The binder covers a mostly helical surface of a bacterial HPt domain-containing protein, where charged and polar side chains lie among small hydrophobic patches. The binder is a nanobody, with three variable loops (CDR1, CDR2 and CDR3) on a supporting framework. All structures and outcomes here are computed predictions, and none comes from an experiment.

Target sequence: MTIVYEIDKELEEIVPAFMNARNKDIELLKNFFAEKNYEEIRSIGHKVKGTAGSYEFMGLSEIGGKMEKAATDHDDASLEKLIVEYEDHVSQIQIKYI

Starting nanobody: EVQLVESGGGLVQAGGSLRLSCAASGFTIRFYSMTWYRQAPGKEREWVAAISALGSTYYADSVKGRFTISRDNSKNTVYLQMNSLKPEDTAVYYCNVVIVSRSGTDYDYWGQGTQVTVSS

This is the structural model for those sequences.
């Protein structure tokens, strides 16, 4: 399954760096969860929320916000599901410049 | 050097209005979501409103219908129009941007804040 984001062509220079960062976060999130490093997960959640929001990747932005909240609450069950959801979402993204 | 400077805060009676400004330098806001947060004494920093690079606006439930975020890319400035102010809106208001570098590193920038005090 693919998740298509239609992105203004003016943003073509910036979006690849954004995607690179979000892909790096996959392994970071898994490692921090294993270490129960909630502050780092919260920080990643905040940054995902903000950067995805810039380019209207609103599905991804929502996942970022939920991870931030769940990390603040030390909610392991939610975090485990959200990190899987994050990885699935990011790996399925297709970008169409319009 | 990236810098965010908020202004427009002050003391206002309940029911009144204020307009906050966030002037950005060292980058163009054109390509980024700009966000307002607030922090009341003794409370955690709270997300208030955001405006995407494409102009879409988003609000916390507590401010919907009362606050309006806008951007003027030509002035490199973001605004928060605050109407029907309540004592509960009393806080320091902060402007925030997260910028991703070409190498994929996130940089989180915050302004110094502007005080809003709403008296009953």
């Amino acid at each position: 399954m693919t998740i298509v984001y239609e992105i203004d062509k003016e943003l073509e220079e910036i979006v690849p760096a954004f995607m690179n960062a979000r892909n790096k976060d996959i392994e970071l999130l898994k490692n921090f969860f294993a270490e129960k490093n909630y502050e780092e997960i919260r920080s990643i959640g905040h940054k995902v929320k903000g950067t995805a929001g810039s380019y209207e990747f609103m599905g991804l932005s929502e996942i970022g916000g939920k991870m931030e909240k769940a990390a603040t609450d030390h909610d392991d069950a939610s975090l485990e599901k959200l990190i899987v959801e994050y990885e699935d979402h990011v790996s399925q993204i297709q970008i169409k410049y319009i | 050097e990236v810098q965010l400077v908020e202004s427009g805060g002050g003391l206002v009676q309940a029911g009144g209005s204020l307009r906050l400004s966030c002037a950005a330098s060292g980058f163009t806001i054109r390509f980024y979501s700009m966000t307002w947060y607030r922090q009341a004494p003794g409370k955690e920093r709270e997300w208030v409103a955001a405006i995407s690079a494409l102009g879409s606006t988003y609000y916390a439930d507590s401010v919907k219908g009362r606050f309006t975020i806008s951007r003027d890319n030509s002035k490199n400035t973001v605004y928060l129009q605050m109407n029907s102010l309540k004592p509960e809106d009393t806080a320091v208001y902060y402007c925030n941007v997260v910028i991703v570098s070409r190498s994929g590193t996130d940089y989180d920038y915050w302004g110094q804040g502007t005080q809003v005090t709403v008296s009953s």

Residues are numbered sequentially along each chain, not by an antibody scheme. Each mutant carries one nanobody substitution and is compared with the running best, initially the starting design.

## Mutant 1: position 33

Changing serine 33 to glycine in CDR1 is predicted to improve binding greatly. The serine rests against target Ser54 and forms a backbone hydrogen bond with it. Glycine gives up the side-chain contact but keeps the bond, and Leu54 of CDR2 gains contact with target Leu11. Removing the side chain may let the loop settle more comfortably against the helix. This mutant becomes the running best.

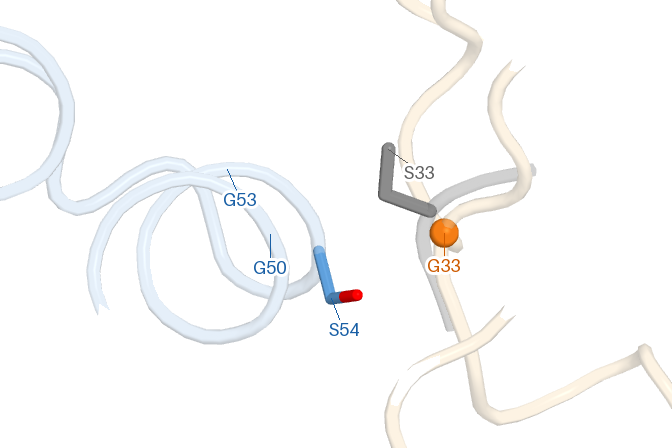
Serine 33 to glycine near target Gly50, Gly53 and Ser54, with the old side chain in gray, the new one in orange and target residues in blue. The close-ups each come from a single predicted structure, whose polar contacts are dashed; the text goes by what most predictions agree on, which may be fewer bonds.

## Mutant 2: position 32

For tyrosine 32 to asparagine, also in CDR1, the predicted effect is positive. Both residues only graze target Ser54 and Tyr55, so their own contacts do not explain the gain. Ser52 of CDR2 now meets target Ser54, which may reflect a small adjustment of the loops. Asn32 joins Gly33 in the running best.

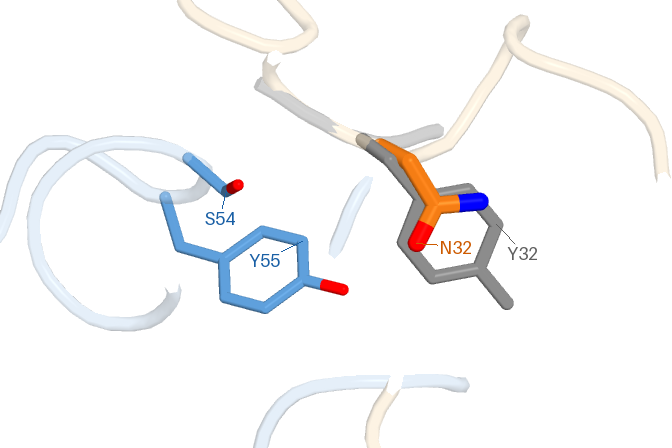
Tyrosine 32 to asparagine, with target Ser54 and Tyr55.

## Mutant 3: position 106

Aspartate 106 to tyrosine in CDR3 is strongly disfavored by the calculation. The aspartate forms a salt bridge with target Arg22 and touches Lys47, although it lies near the like-charged Asp25. Tyrosine hydrogen-bonds to Arg22 and Asp25 and lies against Ala21, Asp25, Lys47 and Thr51, but it cannot form an ion pair.

Contacts also shift elsewhere: nanobody Phe31 trades target Ile14 for Leu11, for example, and nanobody Ser103 loses its backbone bond to target Asn20. The broader contact apparently does not repay the lost charge and the rearrangement, and Asp106 stays.

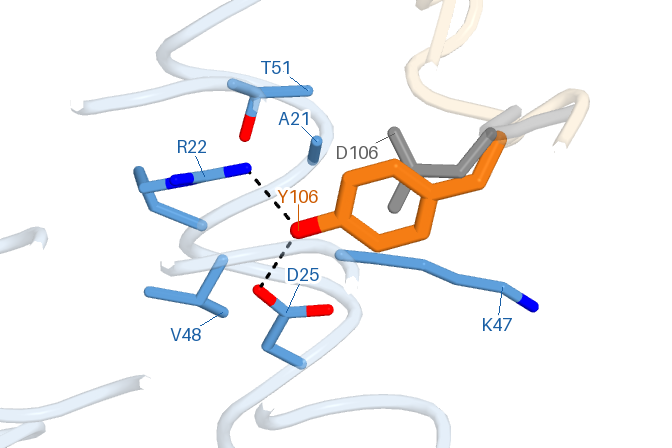
Aspartate 106 to tyrosine, with target Ala21, Arg22, Asp25, Lys47 and Thr51.

## Mutant 4: position 108

Aspartate 108 to lysine in CDR3 has a large negative predicted effect. The aspartate hydrogen-bonds to target His46. Lysine bonds to target Ser43 instead, lies along His46 and Lys47, and brings its positive charge close to Arg42. Loss of the histidine bond is a likely cost, perhaps compounded by repulsion. The running best is unchanged.

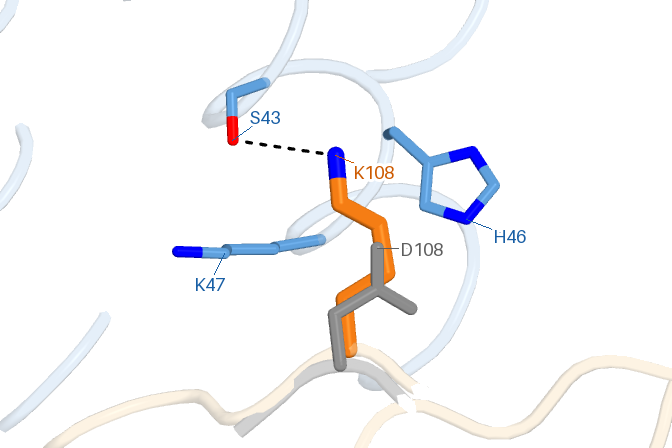
Aspartate 108 to lysine, with target Ser43, His46 and Lys47.

## Mutant 5: position 52

Replacing serine with tyrosine at position 52 in CDR2 is predicted to impair binding severely. The serine fits against target Ser54 and Glu56 and hydrogen-bonds to the latter. Tyrosine contacts target Gly53, Ser54 and Met58 but leaves Glu56. Nanobody Phe31 loses both its contact with target Ile14 and its backbone bond to Tyr55, and nanobody Leu54 parts from target Leu11. The ring seems too bulky for this site, and Ser52 is kept.

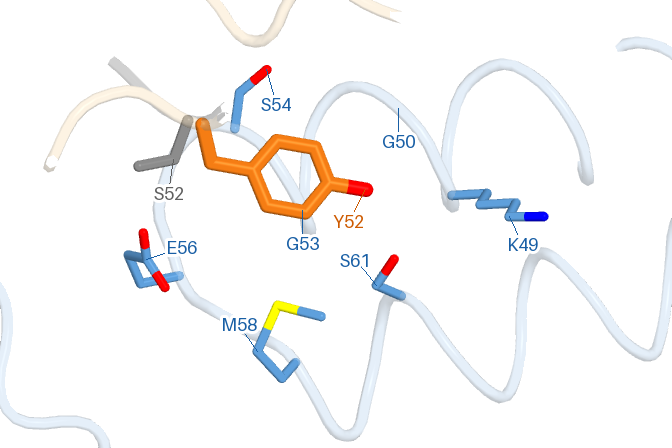
Serine 52 to tyrosine, with target Gly53, Ser54, Glu56 and Met58.

## Mutant 6: position 108

The calculation strongly disfavors aspartate 108 to isoleucine. Isoleucine sits against target His46 and Lys47 but has no polar group to keep the hydrogen bond to His46. Because it is uncharged, repulsion cannot be the whole explanation at this position, and the missing bond or negative charge probably matters. The substitution is dropped.

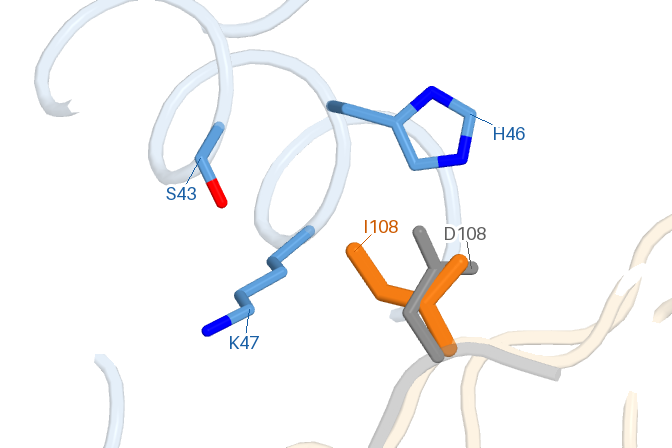
Aspartate 108 to isoleucine, with target Ser43, His46 and Lys47.

## Mutant 7: position 106

With aspartate 106 to glycine, the predicted effect is strongly negative. No reliable binding arrangement emerges, so the new contacts cannot be described. Glycine removes the carboxylate that pairs with target Arg22 and may also loosen CDR3. Since both a larger and a smaller neutral residue fare badly, the salt bridge appears important. Asp106 remains.

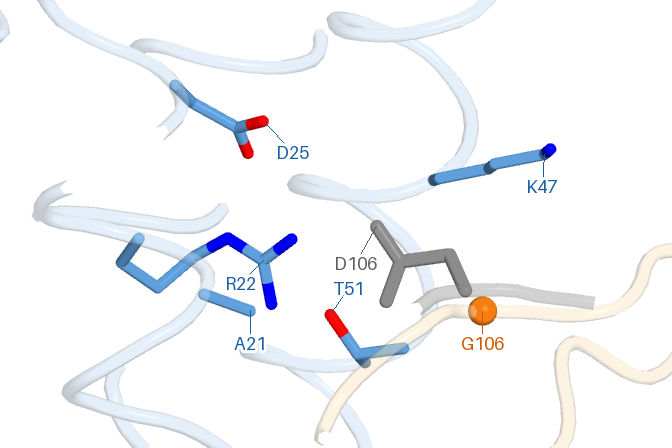
Aspartate 106 to glycine, with target Arg22, Asp25 and Lys47.

## Mutant 8: position 56

Serine 56 to histidine in CDR2 leaves predicted binding about the same. Histidine preserves the serine's hydrogen bond to target Glu56 and adds some close contact with that residue. There appears to be room for the ring, but little to gain from it, so the running best keeps serine.

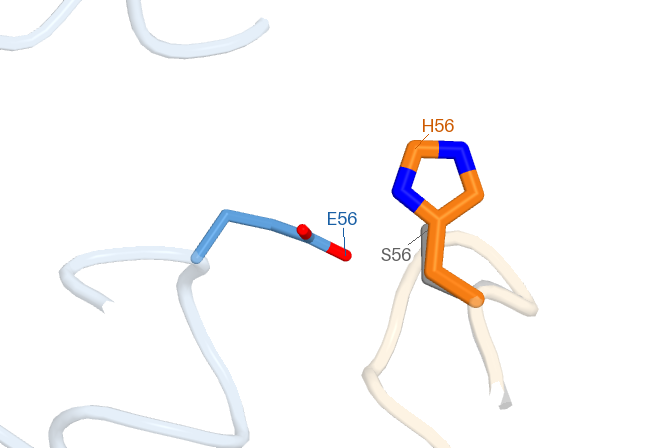
Serine 56 to histidine, with target Glu56.

## Mutant 9: position 99

Isoleucine 99 to phenylalanine in CDR3 is disfavored by the calculation. The isoleucine has no consistent contact with the target, and phenylalanine only brushes target Thr51. Meanwhile, backbone hydrogen bonds from nanobody Phe31 to target Tyr55 and from nanobody Ser103 to target Asn20 disappear. Position 99 may therefore help shape the loops that do make contact. Ile99 is retained.

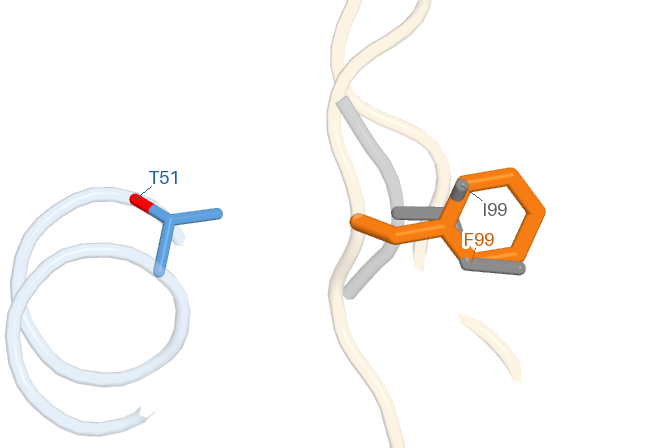
Isoleucine 99 to phenylalanine, with target Thr51.

## Mutant 10: position 33

Reverting glycine 33 to serine, now alongside Asn32, is predicted to impair binding greatly. The backbone bond to target Ser54 persists and the side chain again rests on that residue, while nanobody Ser52 loses touch with it. This mirrors the first mutant and suggests that even a small side chain crowds the site. Gly33 stays.

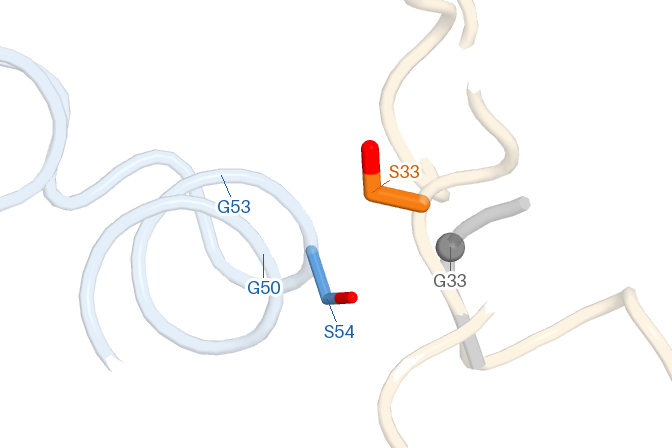
Glycine 33 to serine, with target Gly50, Gly53 and Ser54.

## Mutant 11: position 56

The predicted effect of serine 56 to arginine is essentially neutral. Arginine lies against target Glu56 without the serine's hydrogen bond, and no salt bridge appears despite the opposite charges. Nanobody Ser52 also loses contact with target Ser54. Neither lost interaction seems essential by itself, and the running best stands.

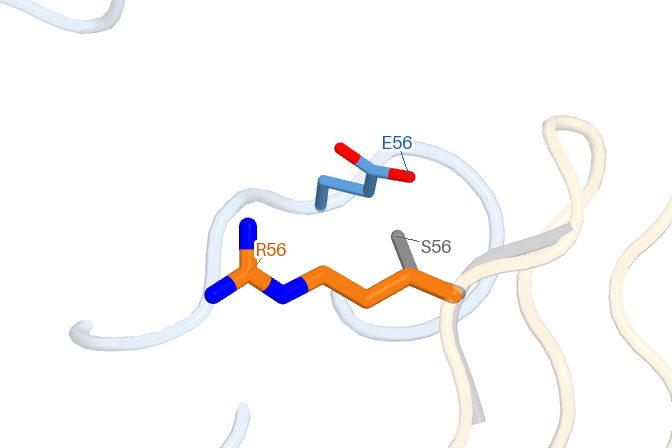
Serine 56 to arginine, with target Glu56.

## Mutant 12: position 108

Aspartate 108 to tryptophan is heavily disfavored by the calculation. The mutant cannot be placed on the target with confidence, so any structural explanation is tentative. Tryptophan removes the carboxylate that bonds to target His46 and puts a much larger group in its place. It is not carried forward.

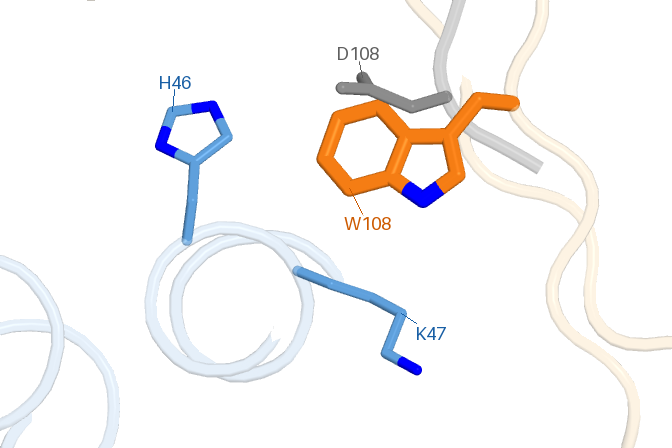
Aspartate 108 to tryptophan, with target His46 and Lys47.

## Mutant 13: position 33

For glycine 33 to glutamate, the predicted effect is large and negative. Glutamate keeps the backbone bond to target Ser54 and presses against target Gly53. Nanobody Phe31 loses its interactions with target Ile14 and Tyr55, while framework residues Tyr37 and Glu44 reach target Glu68 and Thr72, respectively. This pattern suggests that the nanobody shifts to accommodate the side chain, consistent with the crowding inferred for serine. Gly33 is kept.

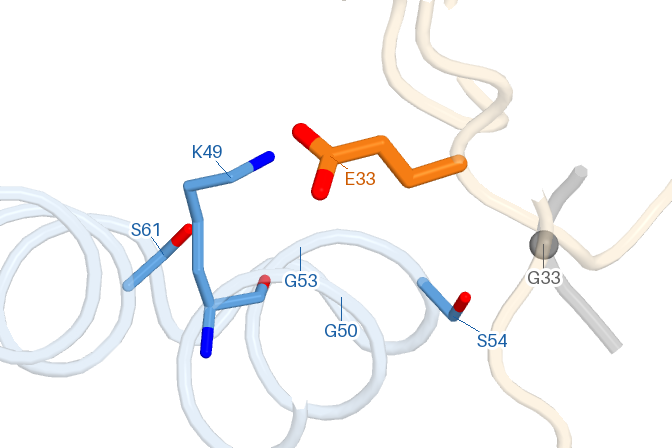
Glycine 33 to glutamate, with target Lys49, Gly50, Gly53 and Ser54.

## Mutant 14: position 98

Valine 98 to isoleucine in CDR3 makes no appreciable difference to predicted binding. Both branched hydrophobic side chains nestle against target His46, Lys47 and Thr51. The extra carbon appears to fit without finding a new partner, and Val98 stays in the running best.

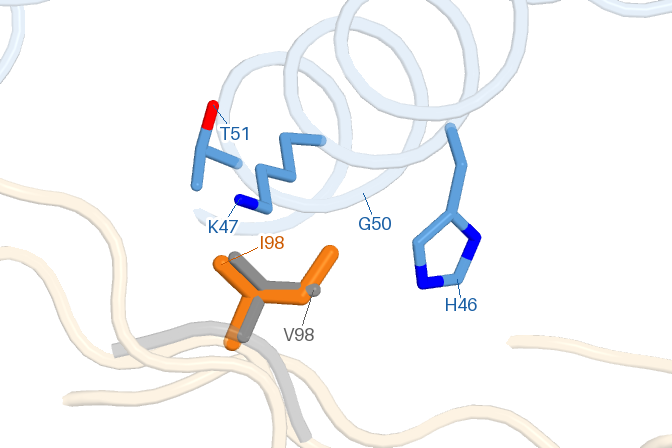
Valine 98 to isoleucine, with target His46, Lys47, Gly50 and Thr51.

## Mutant 15: position 108

Changing aspartate 108 to arginine is predicted to impair binding sharply. Arginine touches target His46 but does not reproduce the hydrogen bond. Basic, aliphatic and aromatic replacements have thus all fared poorly, suggesting that a short acidic side chain suits this histidine and its positively charged neighbors. Asp108 is retained.

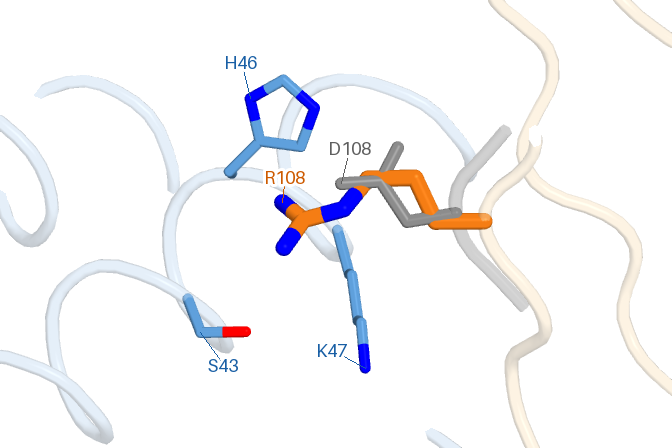
Aspartate 108 to arginine, with target Ser43, His46 and Lys47.

## Mutant 16: position 31

Phenylalanine 31 to tyrosine in CDR1 is neither favored nor disfavored by the calculation. Either ring lies against target Ile14, and the backbone bond to target Tyr55 is preserved. The added hydroxyl gains no interaction and appears harmless. The running best keeps Phe31.

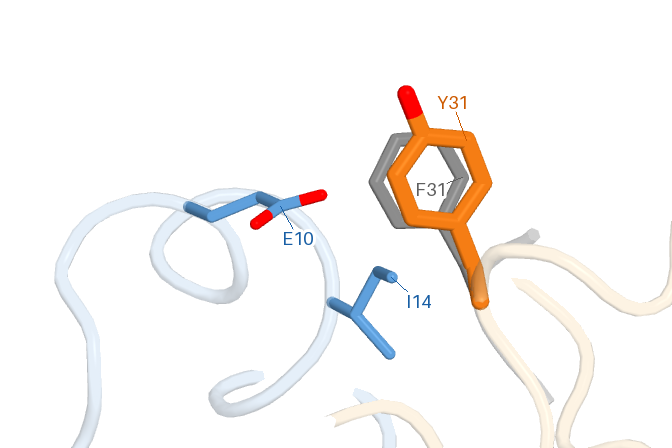
Phenylalanine 31 to tyrosine, with target Glu10 and Ile14.

## Mutant 17: position 100

Valine 100 to tyrosine in CDR3 has a strongly negative predicted effect. The valine contacts target Ala17, whereas the mutant yields no dependable model of the complex. A long, rigid ring with a polar tip may fit poorly into this hydrophobic patch, though no contacts are available to confirm that. Val100 stays.

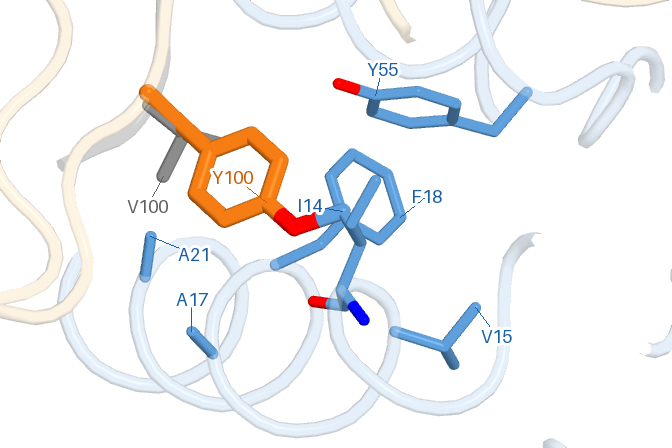
Valine 100 to tyrosine, with target Ile14, Ala17, Phe18 and Tyr55.

## Mutant 18: position 100

With valine 100 to leucine, predicted binding is roughly unchanged. Leucine keeps the contact with target Ala17 and extends to Ile14 and Phe18. However, nanobody Phe31 loses its interactions with target Ile14 and Tyr55, and nanobody Ser52 parts from target Ser54. The gains and losses may cancel, with the patch tolerating a modestly larger aliphatic residue. The substitution is not adopted.

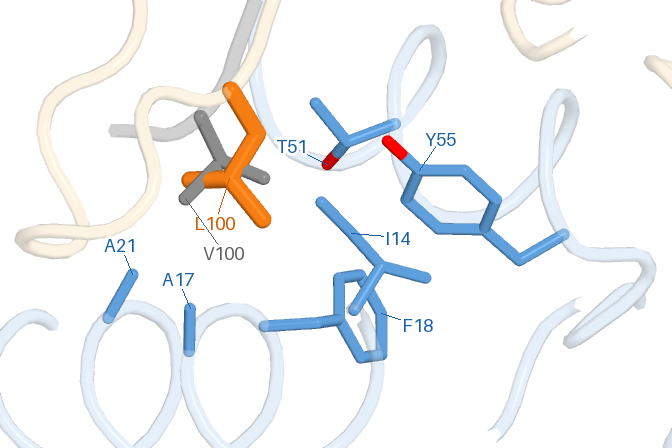
Valine 100 to leucine, with target Ile14, Ala17 and Phe18.

## The resulting design

The best design overall is mutant 2, which combines serine 33 to glycine with tyrosine 32 to asparagine. It is predicted to bind far better than the starting nanobody, and its interface is modelled with confidence.

Final sequence: EVQLVESGGGLVQAGGSLRLSCAASGFTIRFNGMTWYRQAPGKEREWVAAISALGSTYYADSVKGRFTISRDNSKNTVYLQMNSLKPEDTAVYYCNVVIVSRSGTDYDYWGQGTQVTVSS

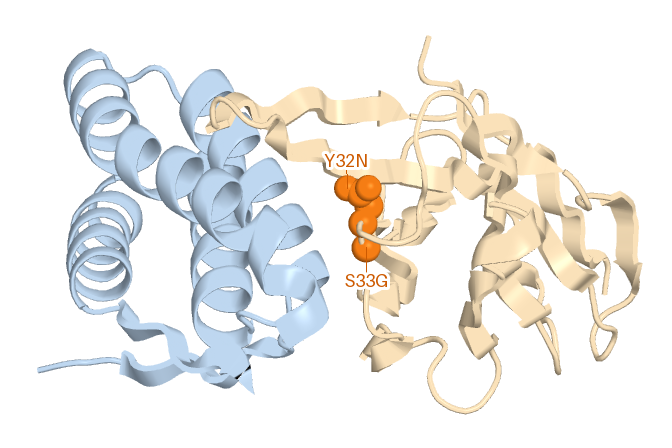
The whole final complex, with the target in pale blue, the nanobody in pale orange and the side chains that differ from the start as orange spheres.

## What the predictions favor

Around target Ser54, the predictions favor a close approach, with backbone hydrogen bonds from nanobody Gly33 and Ala53. Position 33 does best with no side chain. Asparagine is preferred to tyrosine at position 32, for reasons the contacts leave unclear, and the small serine is preferred to tyrosine at position 52, where it bonds to target Glu56.

In CDR3, the predictions favor aspartate at position 106, paired with target Arg22, and at position 108, bonded to target His46. Hydrophobic contacts allow more latitude: phenylalanine or tyrosine at 31 against target Ile14, valine or isoleucine at 98 against target His46, Lys47 and Thr51, and valine or leucine at 100 against target Ala17. Position 56 accepts serine, histidine or arginine about equally.

Other contacts are present but untested by substitution. Nanobody Tyr37 and Trp110 meet target His46, Trp47 meets target Lys49, and Tyr58 meets target Met58. Nanobody Leu54 lies against target Asp8, Leu11 and Glu56, and Ser103 makes backbone bonds to target Asn20 and Lys24.

The changes to avoid are adding a side chain at 33, removing either CDR3 aspartate, and placing an aromatic ring at 52, 99 or 100. On this surface, the predictions favor a snug backbone fit and well-placed acidic groups over added bulk.